Tuning a minibinder against a bacterial Ig domain protein

The starting design is a 93-residue minibinder that rests two helices and the loop between them against a bacterial Ig domain-containing protein from the Terrabacteria group. Every structure and binding outcome described here is predicted by computer, not measured.

Target sequence: MLVPLWLRLRGNRASRLVLLWAWLLAACASLQLTPTITFPSPDATFPVGVIPVQGTGAAGTAVEVLVDGSVAGAATVNDQGTWLVNLSFDTPAVRQISARIRDADGQTGIETEPIQVTITAPAVPAVQPPTLELPADPVAGEIVLRGTSETMSMVVVIINESPMGAYTLSGTEREWSIPVTLAAGEYRVRVLAMEPNTLSVFAESPPVTLRVRE

Starting binder: DDLSEEELRRRIRELYRELERLKRRYANLLRERGYDIGESPIPIFVVDENGNARGAFPYVDDDDEELRRIRREFMRKAPEFFRLLAELLRRRR

Modelled complex:
């Protein structure tokens, strides 16, 4: 009667060994010749411009990134098992992105499951302008400027018309923080949101006067 | 130097990509060593008013030669990036 339970535990012991070996194979599978795409997410939407396509693979291997079945870029997987290829999209369209390994003889591995990405018309400036949060009564020395901006942008702090710091937002980040060193004085401070690959400014904060005390 | 706008943008993009690779390598080494540094741990290019780089790298044991080498290379390259960026922004005024 309990033979089924004992057999389930014995079967579970064999299943545990298979699961352990599957876990070991899955851990080693990060070294397979088939890459993965970790960014962008399936069905993501971007304006025309440059998109960083990122993924994983076996260190030291070449990865080709395909758009609609044609090679659009390539990279070498770094010693951390990651890669990045910046792709330029100049025309609104729905595109299919995939990746594969290419060996030294020019032979290619299995292509990943394609992901769909929608490319839209150029972004409208100031859709989500960056914000700038200044300390109320700053003293000369290190002053931390803070704010928000759209993710996947480079925030540039402009002080007296000179760029003094940059913060690249990635993933789901929307908050930034930049420490600057300022002597006592009066400064005009503003923030730009830039697309880092095209170097387009797509939004900016109003300038604010910052008075720094001794 | 009187770079064309096209050459100026090309140089800025090359420096940006290089600086971002250095930041990612630094972050990956920190994670490998067990630091919990979040999703985007080294986002900041900072210069002072004289254009000298002030990297905002997370504090770690400075005995690590690889981390020091990455910081040093970043600090050597970041001033040029900001100088060229300043020039690009000046031309757009």
């Amino acid at each position: 009667m309990l033979v089924p339970l004992w057999l389930r535990l014995r079967g579970n012991r064999a299943s545990r060994l298979v699961l352990l070996w599957a876990w070991l194979l899955a851990a080693c599978a990060s070294l397979q010749l088939t890459p993965t795409i970790t960014f962008p997410s399936p069905d993501a939407t971007f304006p025309v411009g440059v998109i960083p396509v990122q993924g994983t693979g076996a260190a030291g291997t070449a990865v080709e990134v395909l758009v609609d079945g044609s090679v659009a870029g390539a990279a070498t997987v770094n010693d951390q098992g990651t890669w990045l290829v910046n792709l330029s999209f100049d025309t609104p369209a729905v595109r299919q992105i995939s990746a594969r390994i290419r060996d030294a003889d020019g032979q290619t591995g299995i292509e990943t499951e394609p992901i769909q990405v929608t490319i839209t018309a150029p972004a409208v400036p100031a859709v989500q302008p960056p914000t700038l949060e200044l300390p109320a009564d700053p003293v000369a020395g290190e002053i931390v400027l803070r704010g928000t901006s759209e993710t996947m942008s480079m925030v540039v702090v402009i002080i007296n018309e000179s760029p003094m710091g940059a913060y690249t937002l990635s993933g789901t980040e929307r908050e930034w923080s930049i420490p600057v060193t300022l002597a006592a004085g009066e400064y005009r401070v503003r923030v730009l949101a830039m697309e880092p690959n095209t170097l387009s400014v797509f939004a900016e904060s109003p300038p604010v006067t910052l008075r720094v005390r001794e | 130097d009187d770079l064309s706008e096209e050459e100026l943008r090309r140089r800025i993009r090359e420096l940006y990509r290089e600086l971002e690779r250095l930041k990612r390598r630094y972050a990956n080494l920190l994670r490998e060593r067990g630091y919990d540094i979040g999703e985007s741990p080294i986002p900041i290019f900072v210069v002072d008013e004289n254009g000298n780089a002030r990297g905002a790298f997370p504090y770690v044991d400075d005995d690590d030669e690889e981390l020091r080498r990455i910081r040093r290379e970043f600090m050597r390259k970041a001033p040029e990036f900001f100088r060229l960026l300043a020039e690009l922004l000046r031309r757009r005024r």

On the binder's first helix, Arg9, Ile12 and Arg13 gather around target Leu199, while Tyr16 meets target Met154 and Thr168. The binder's loop follows the target strand containing Met164 and Ala166. Its second helix sets Phe82, Leu85 and Leu89 against a largely nonpolar target surface that includes Pro163, Val156 and Leu192. All mutations are in the binder, and residues numbered above 93 belong to the target. Each design is built from, and compared with, the best so far, called the reference.

1. What does Arg13Ala+Ile42Gly+Val47Pro do? Result: The combination is predicted to be advantageous and becomes the reference. Ala13 only grazes target Leu199, where arginine lay against it and Asn197, and Gly42 brushes Tyr167. Proline has no backbone NH to donate, and position 47 loses its backbone hydrogen bond with target Met164. The binder shifts, Val46 takes over that bond, and Phe45 reaches target Pro179. This realignment may explain the gain, though no single mutation can be credited.

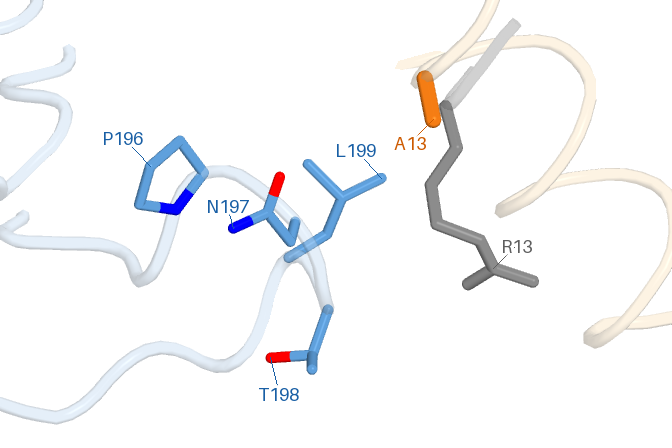
Arg13Ala beside target Asn197 and Leu199, with the old side chain gray, the new one orange and target residues blue. In every panel, a dashed line is a polar contact in that particular model; the text goes by what most predictions agree on, which may be fewer bonds.

2. How does Ala13Arg+Phe82Val fare? Result: It is predicted to be damaging. Arg13 recovers its earlier contacts, but Val82 reaches only target Pro163, whereas phenylalanine covered the stretch from Pro163 to Ala166. Losing the broad ring is a plausible cause, although the returning arginine may contribute.

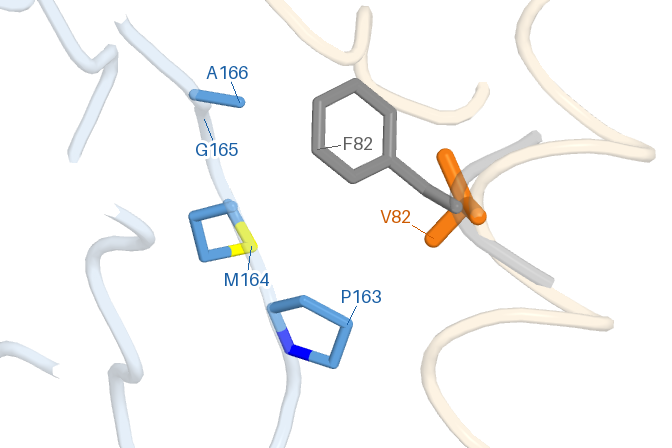
Phe82Val beside target Pro163, Met164, Gly165 and Ala166.

3. What about Tyr16His+Gly42Lys+Arg92Glu? Result: This set is predicted to be severely damaging. His16 still hydrogen-bonds to target Thr168 but no longer nestles against it, Lys42 only skims Tyr167, and Glu92 gives up arginine's contact with Val201. The binder moves, losing the backbone bond between Ile44 and target Ala166 among other contacts, so the harm may be spread across the interface.

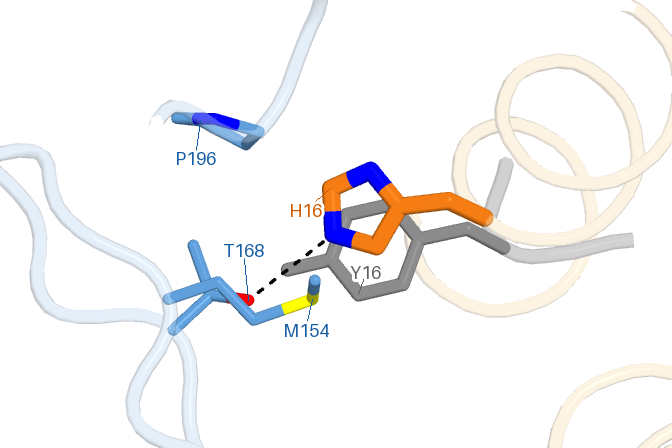
Tyr16His with target Met154, Thr168 and Pro196.

4. What follows from Ile44Ser+Leu85Met? Result: The pair is predicted to be highly damaging, and the binder cannot be placed reliably. In the reference, Ile44 bonds through its backbone to target Ala166, and Leu85 sits among Val156, Pro163 and Met194. Serine might loosen the loop, or methionine might fit less neatly, but there are no trustworthy new contacts to check.

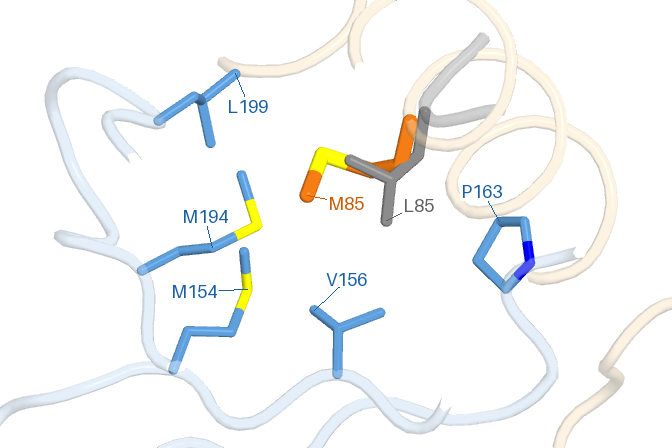
Leu85Met, overlaid on the reference pose, near target Val156, Pro163 and Met194.

5. Does Phe45Val alone make a difference? Result: It is predicted to be advantageous and is carried forward. Either side chain rests on target Pro179, so the contacts do not explain the gain. One possibility is that valine, which favors extended backbones, suits a segment running alongside a target strand.

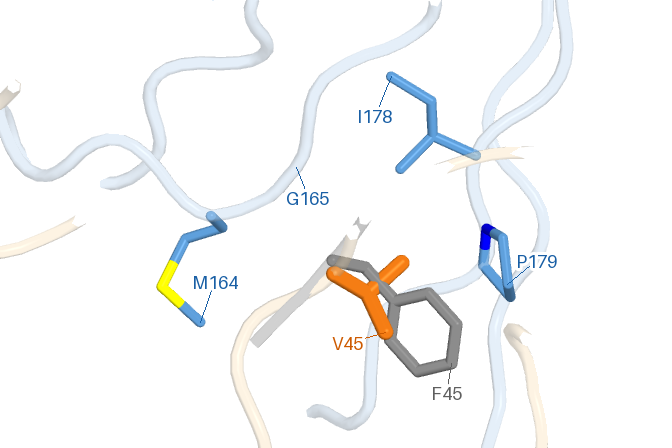
Phe45Val near target Ile178 and Pro179.

6. How does Ile37Val+Pro43Trp compare? Result: These mutations are predicted to be strongly damaging. Position 37 has no lasting target contact either way. Pro43 fitted against target Tyr167, Ile178 and Pro179, whereas tryptophan merely brushes Ala166 and Tyr167. The backbone bonds from Ile44 and Val46 to the target disappear, as does Val45's packing, suggesting that the bulky ring pries the loop away.

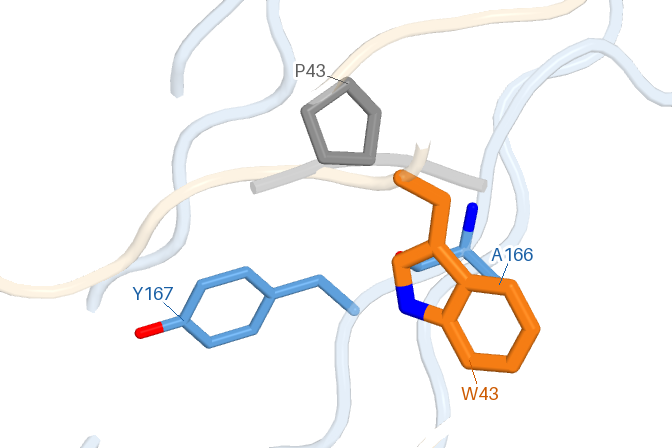
Pro43Trp near target Ala166 and Tyr167, with the old binder overlaid on the new pose.

7. What happens with Ser40Val+Phe57Ile? Result: The change is predicted to be advantageous, giving a new reference. Val40 trades serine's hydrogen bond to target Tyr167 for a light touch, and position 57 makes no consistent contact before or after. Elsewhere, Tyr16 gains a hydrogen bond to the backbone of target Thr168, Arg54 forms a salt bridge with Glu142, and Phe81 meets Ala166. The benefit may therefore be indirect.

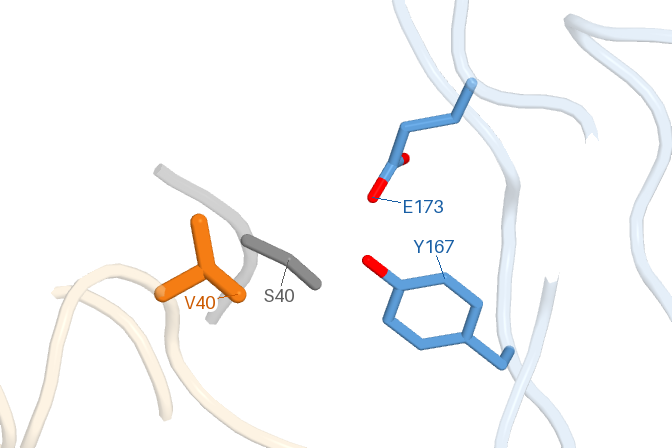
Ser40Val with target Tyr167 and Glu173.

8. Where does Val45Lys+Leu89Gln lead? Result: It is predicted to be very damaging, leaving no dependable bound arrangement. Val45 lay against target Pro179, and Leu89 against Leu192. Charged or polar groups are costly to bury on such nonpolar surfaces, which could count against either mutation.

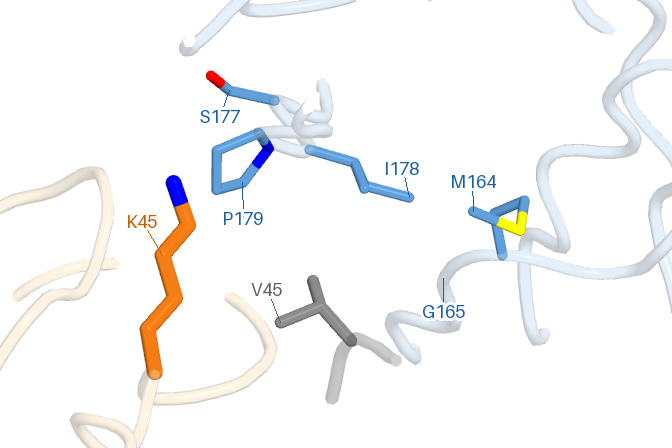
Val45Lys, overlaid on the reference pose, near target Met164, Ile178 and Pro179.

9. What is the effect of Arg9Ser+Phe82Tyr+Arg93Asn? Result: Together they are predicted to be severely damaging. Short Ser9 loses arginine's hydrogen bond to the backbone of target Thr198 and most of its contact with Leu199. Tyr82 keeps the ring's packing and adds a bond to the backbone of Ala166, but Val46's bond with Met164 is lost. Asn93 removes a positive charge near target Arg190. The losses seem to outweigh these apparent gains.

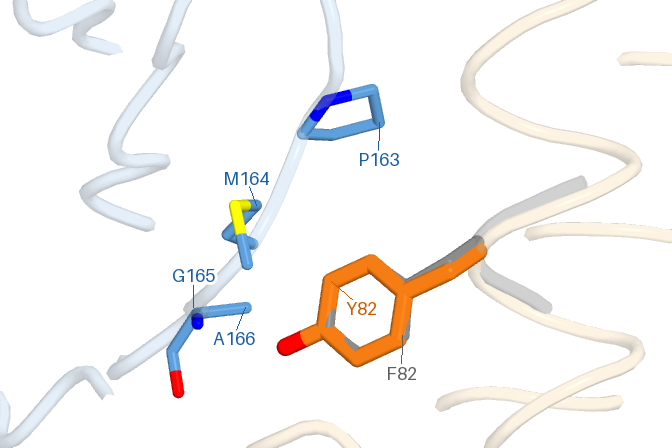
Phe82Tyr alongside target Pro163 through Ala166.

10. What does Tyr16Ala do on its own? Result: This mutation is predicted to be strongly damaging. Tyrosine leaned on target Met154 and hydrogen-bonded to the side chain and backbone of Thr168, and alanine keeps none of this. Arg9's packing, Val46's backbone bond and Arg54's salt bridge also go, suggesting that Tyr16 helps seat the whole binder.

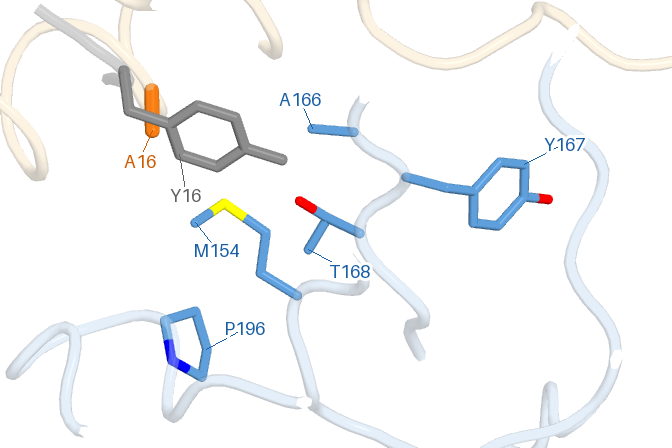
Tyr16Ala facing target Met154, Thr168 and Pro196.

11. How does Arg9Pro+Leu88Val turn out? Result: The pair is predicted to be damaging. Pro9 loses the hydrogen bond to target Thr198 and hardly reaches Leu199, while the shorter Val88 lets go of Leu199. Both mutations thin the cover around the same target leucine, a likely reason for the decline.

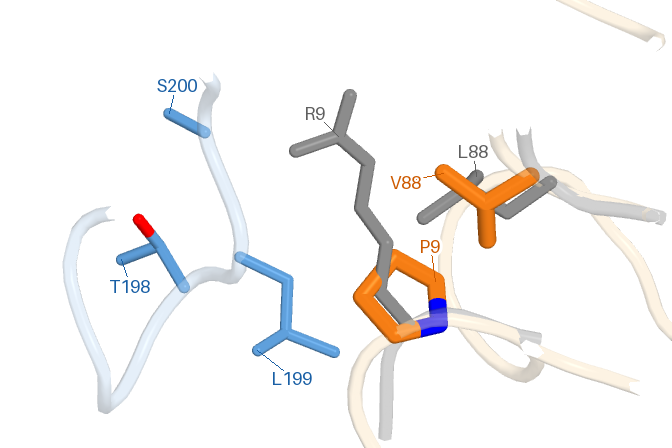
Arg9Pro+Leu88Val around target Thr198, Leu199 and Ser200.

12. Does Arg93Gln change the picture? Result: It is predicted to be tolerated, with essentially no change, and the reference keeps Arg93. Glutamine removes the like charge near target Arg190 and only lightly touches that residue and Glu161. Any repulsion at this end of the chain appears to matter little.

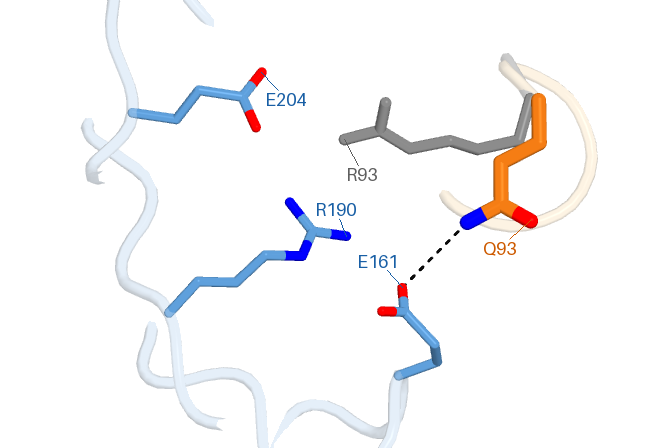
Arg93Gln near target Glu161, Arg190 and Glu204.

13. What about Tyr16His by itself? Result: Histidine is predicted to be damaging, though less so than alanine. It retains packing against target Met154 and a hydrogen bond to Thr168, but misses the bond to that residue's backbone. The smaller ring seems to do only part of tyrosine's job.

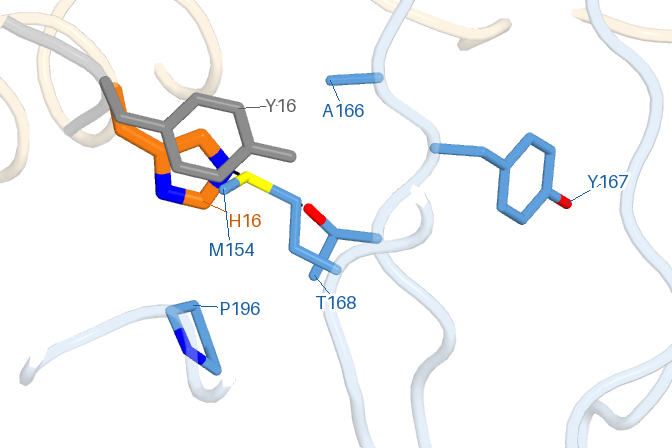
Tyr16His beside target Met154, Tyr167 and Thr168.

14. What comes of Arg17Tyr+Leu89Ala? Result: The combination is predicted to be highly damaging. Tyr17 hydrogen-bonds to target Asn197, which arginine only grazed, but Ala89 scarcely reaches Leu192 and the binder shifts. As in design 8, losing Leu89's nonpolar bulk is a reasonable suspect, although neither design isolates it.

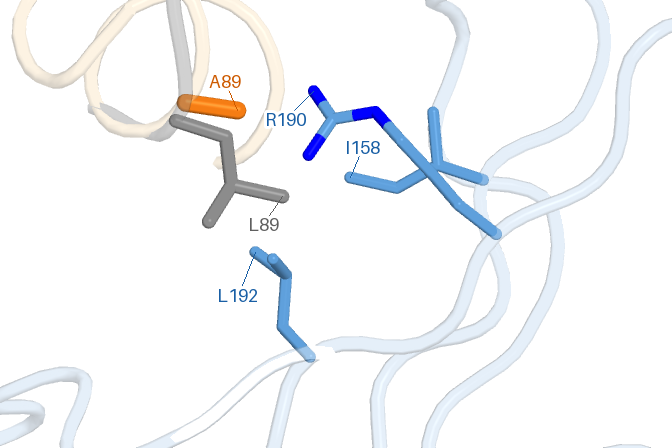
Leu89Ala near target Ile158, Arg190 and Leu192, with the old binder overlaid on the new pose.

15. How does Arg9His+Arg24Lys+Val40Leu perform? Result: This set is predicted to be very damaging. His9 preserves arginine's contacts with target Thr198 and Leu199, position 24 stays out of the interface, and Leu40 loses a faint touch on Tyr167. Tyr16's bond to the backbone of Thr168 disappears, while Phe82 and Arg92 gain contacts. These modest changes do not readily explain so large a drop.

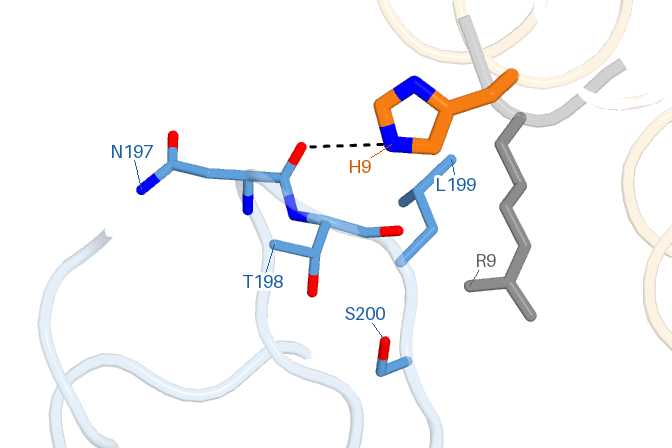
Arg9His beside target Thr198 and Leu199.

16. What does Ile12Ser+Tyr16Phe+Leu85Ile bring? Result: It is predicted to be severely damaging, and no credible placement emerges. Serine removes the nonpolar side chain that met target Leu199, phenylalanine lacks tyrosine's hydroxyl for bonding to Thr168, and isoleucine changes the shape facing Val156, Pro163 and Met194. Any of these could contribute.

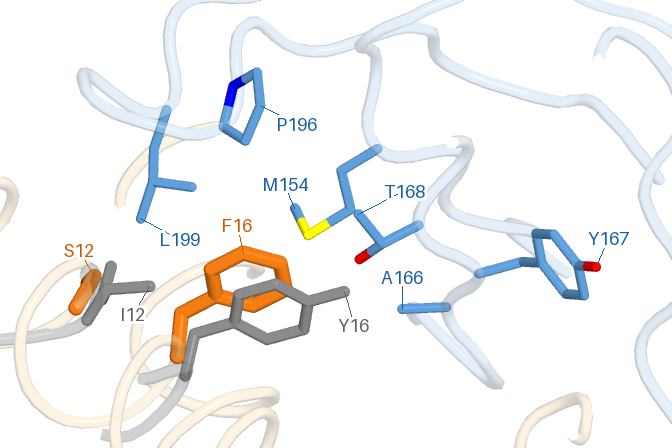
Ile12Ser+Tyr16Phe, overlaid on the reference pose, near target Met154, Thr168 and Leu199.

The best overall is design 7, which carries Arg13Ala+Ser40Val+Ile42Gly+Phe45Val+Val47Pro+Phe57Ile. It is predicted to be far better than the starting design, and its interface is modelled with confidence.

Final binder: DDLSEEELRRRIAELYRELERLKRRYANLLRERGYDIGEVPGPIVVPDENGNARGAIPYVDDDDEELRRIRREFMRKAPEFFRLLAELLRRRR

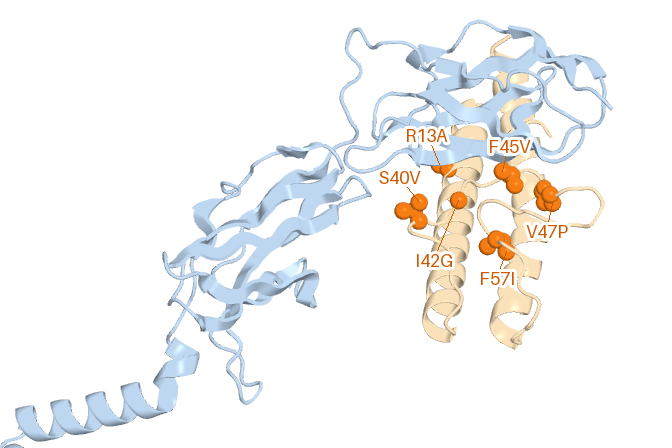
The final complex, with the target pale blue, the binder pale orange and side chains that differ from the start as orange spheres.

On the binder's first helix, the predictions favor tyrosine at position 16, with a ring for target Met154 and a hydroxyl for Thr168. Single mutations support this directly: histidine falls short, and alanine falls much further. They also favor enclosing target Leu199 with Arg9, Ile12 and Leu88. Along the second helix, large nonpolar side chains appear to suit the target's strands, with Phe82 over Pro163 to Gly165, Leu85 against Val156 and Met194, and Leu89 on Leu192. The evidence for these other helix positions comes from combined mutations and is less certain.

In the binder's loop, the predictions favor backbone pairing of Ile44 and Val46 with target Ala166 and Met164, supported by compact Pro43 and Val45 against Pro179. Binder Arg54 adds a salt bridge to target Glu142, while position 93 accepts arginine or glutamine. The changes to avoid, on this evidence, are a bulky residue at 43, charged or polar residues at the nonpolar contacts, and trimming the large side chains at 9, 16, 82, 88 and 89. In these designs, a new hydrogen bond elsewhere does not make up for lost packing or broken backbone pairing.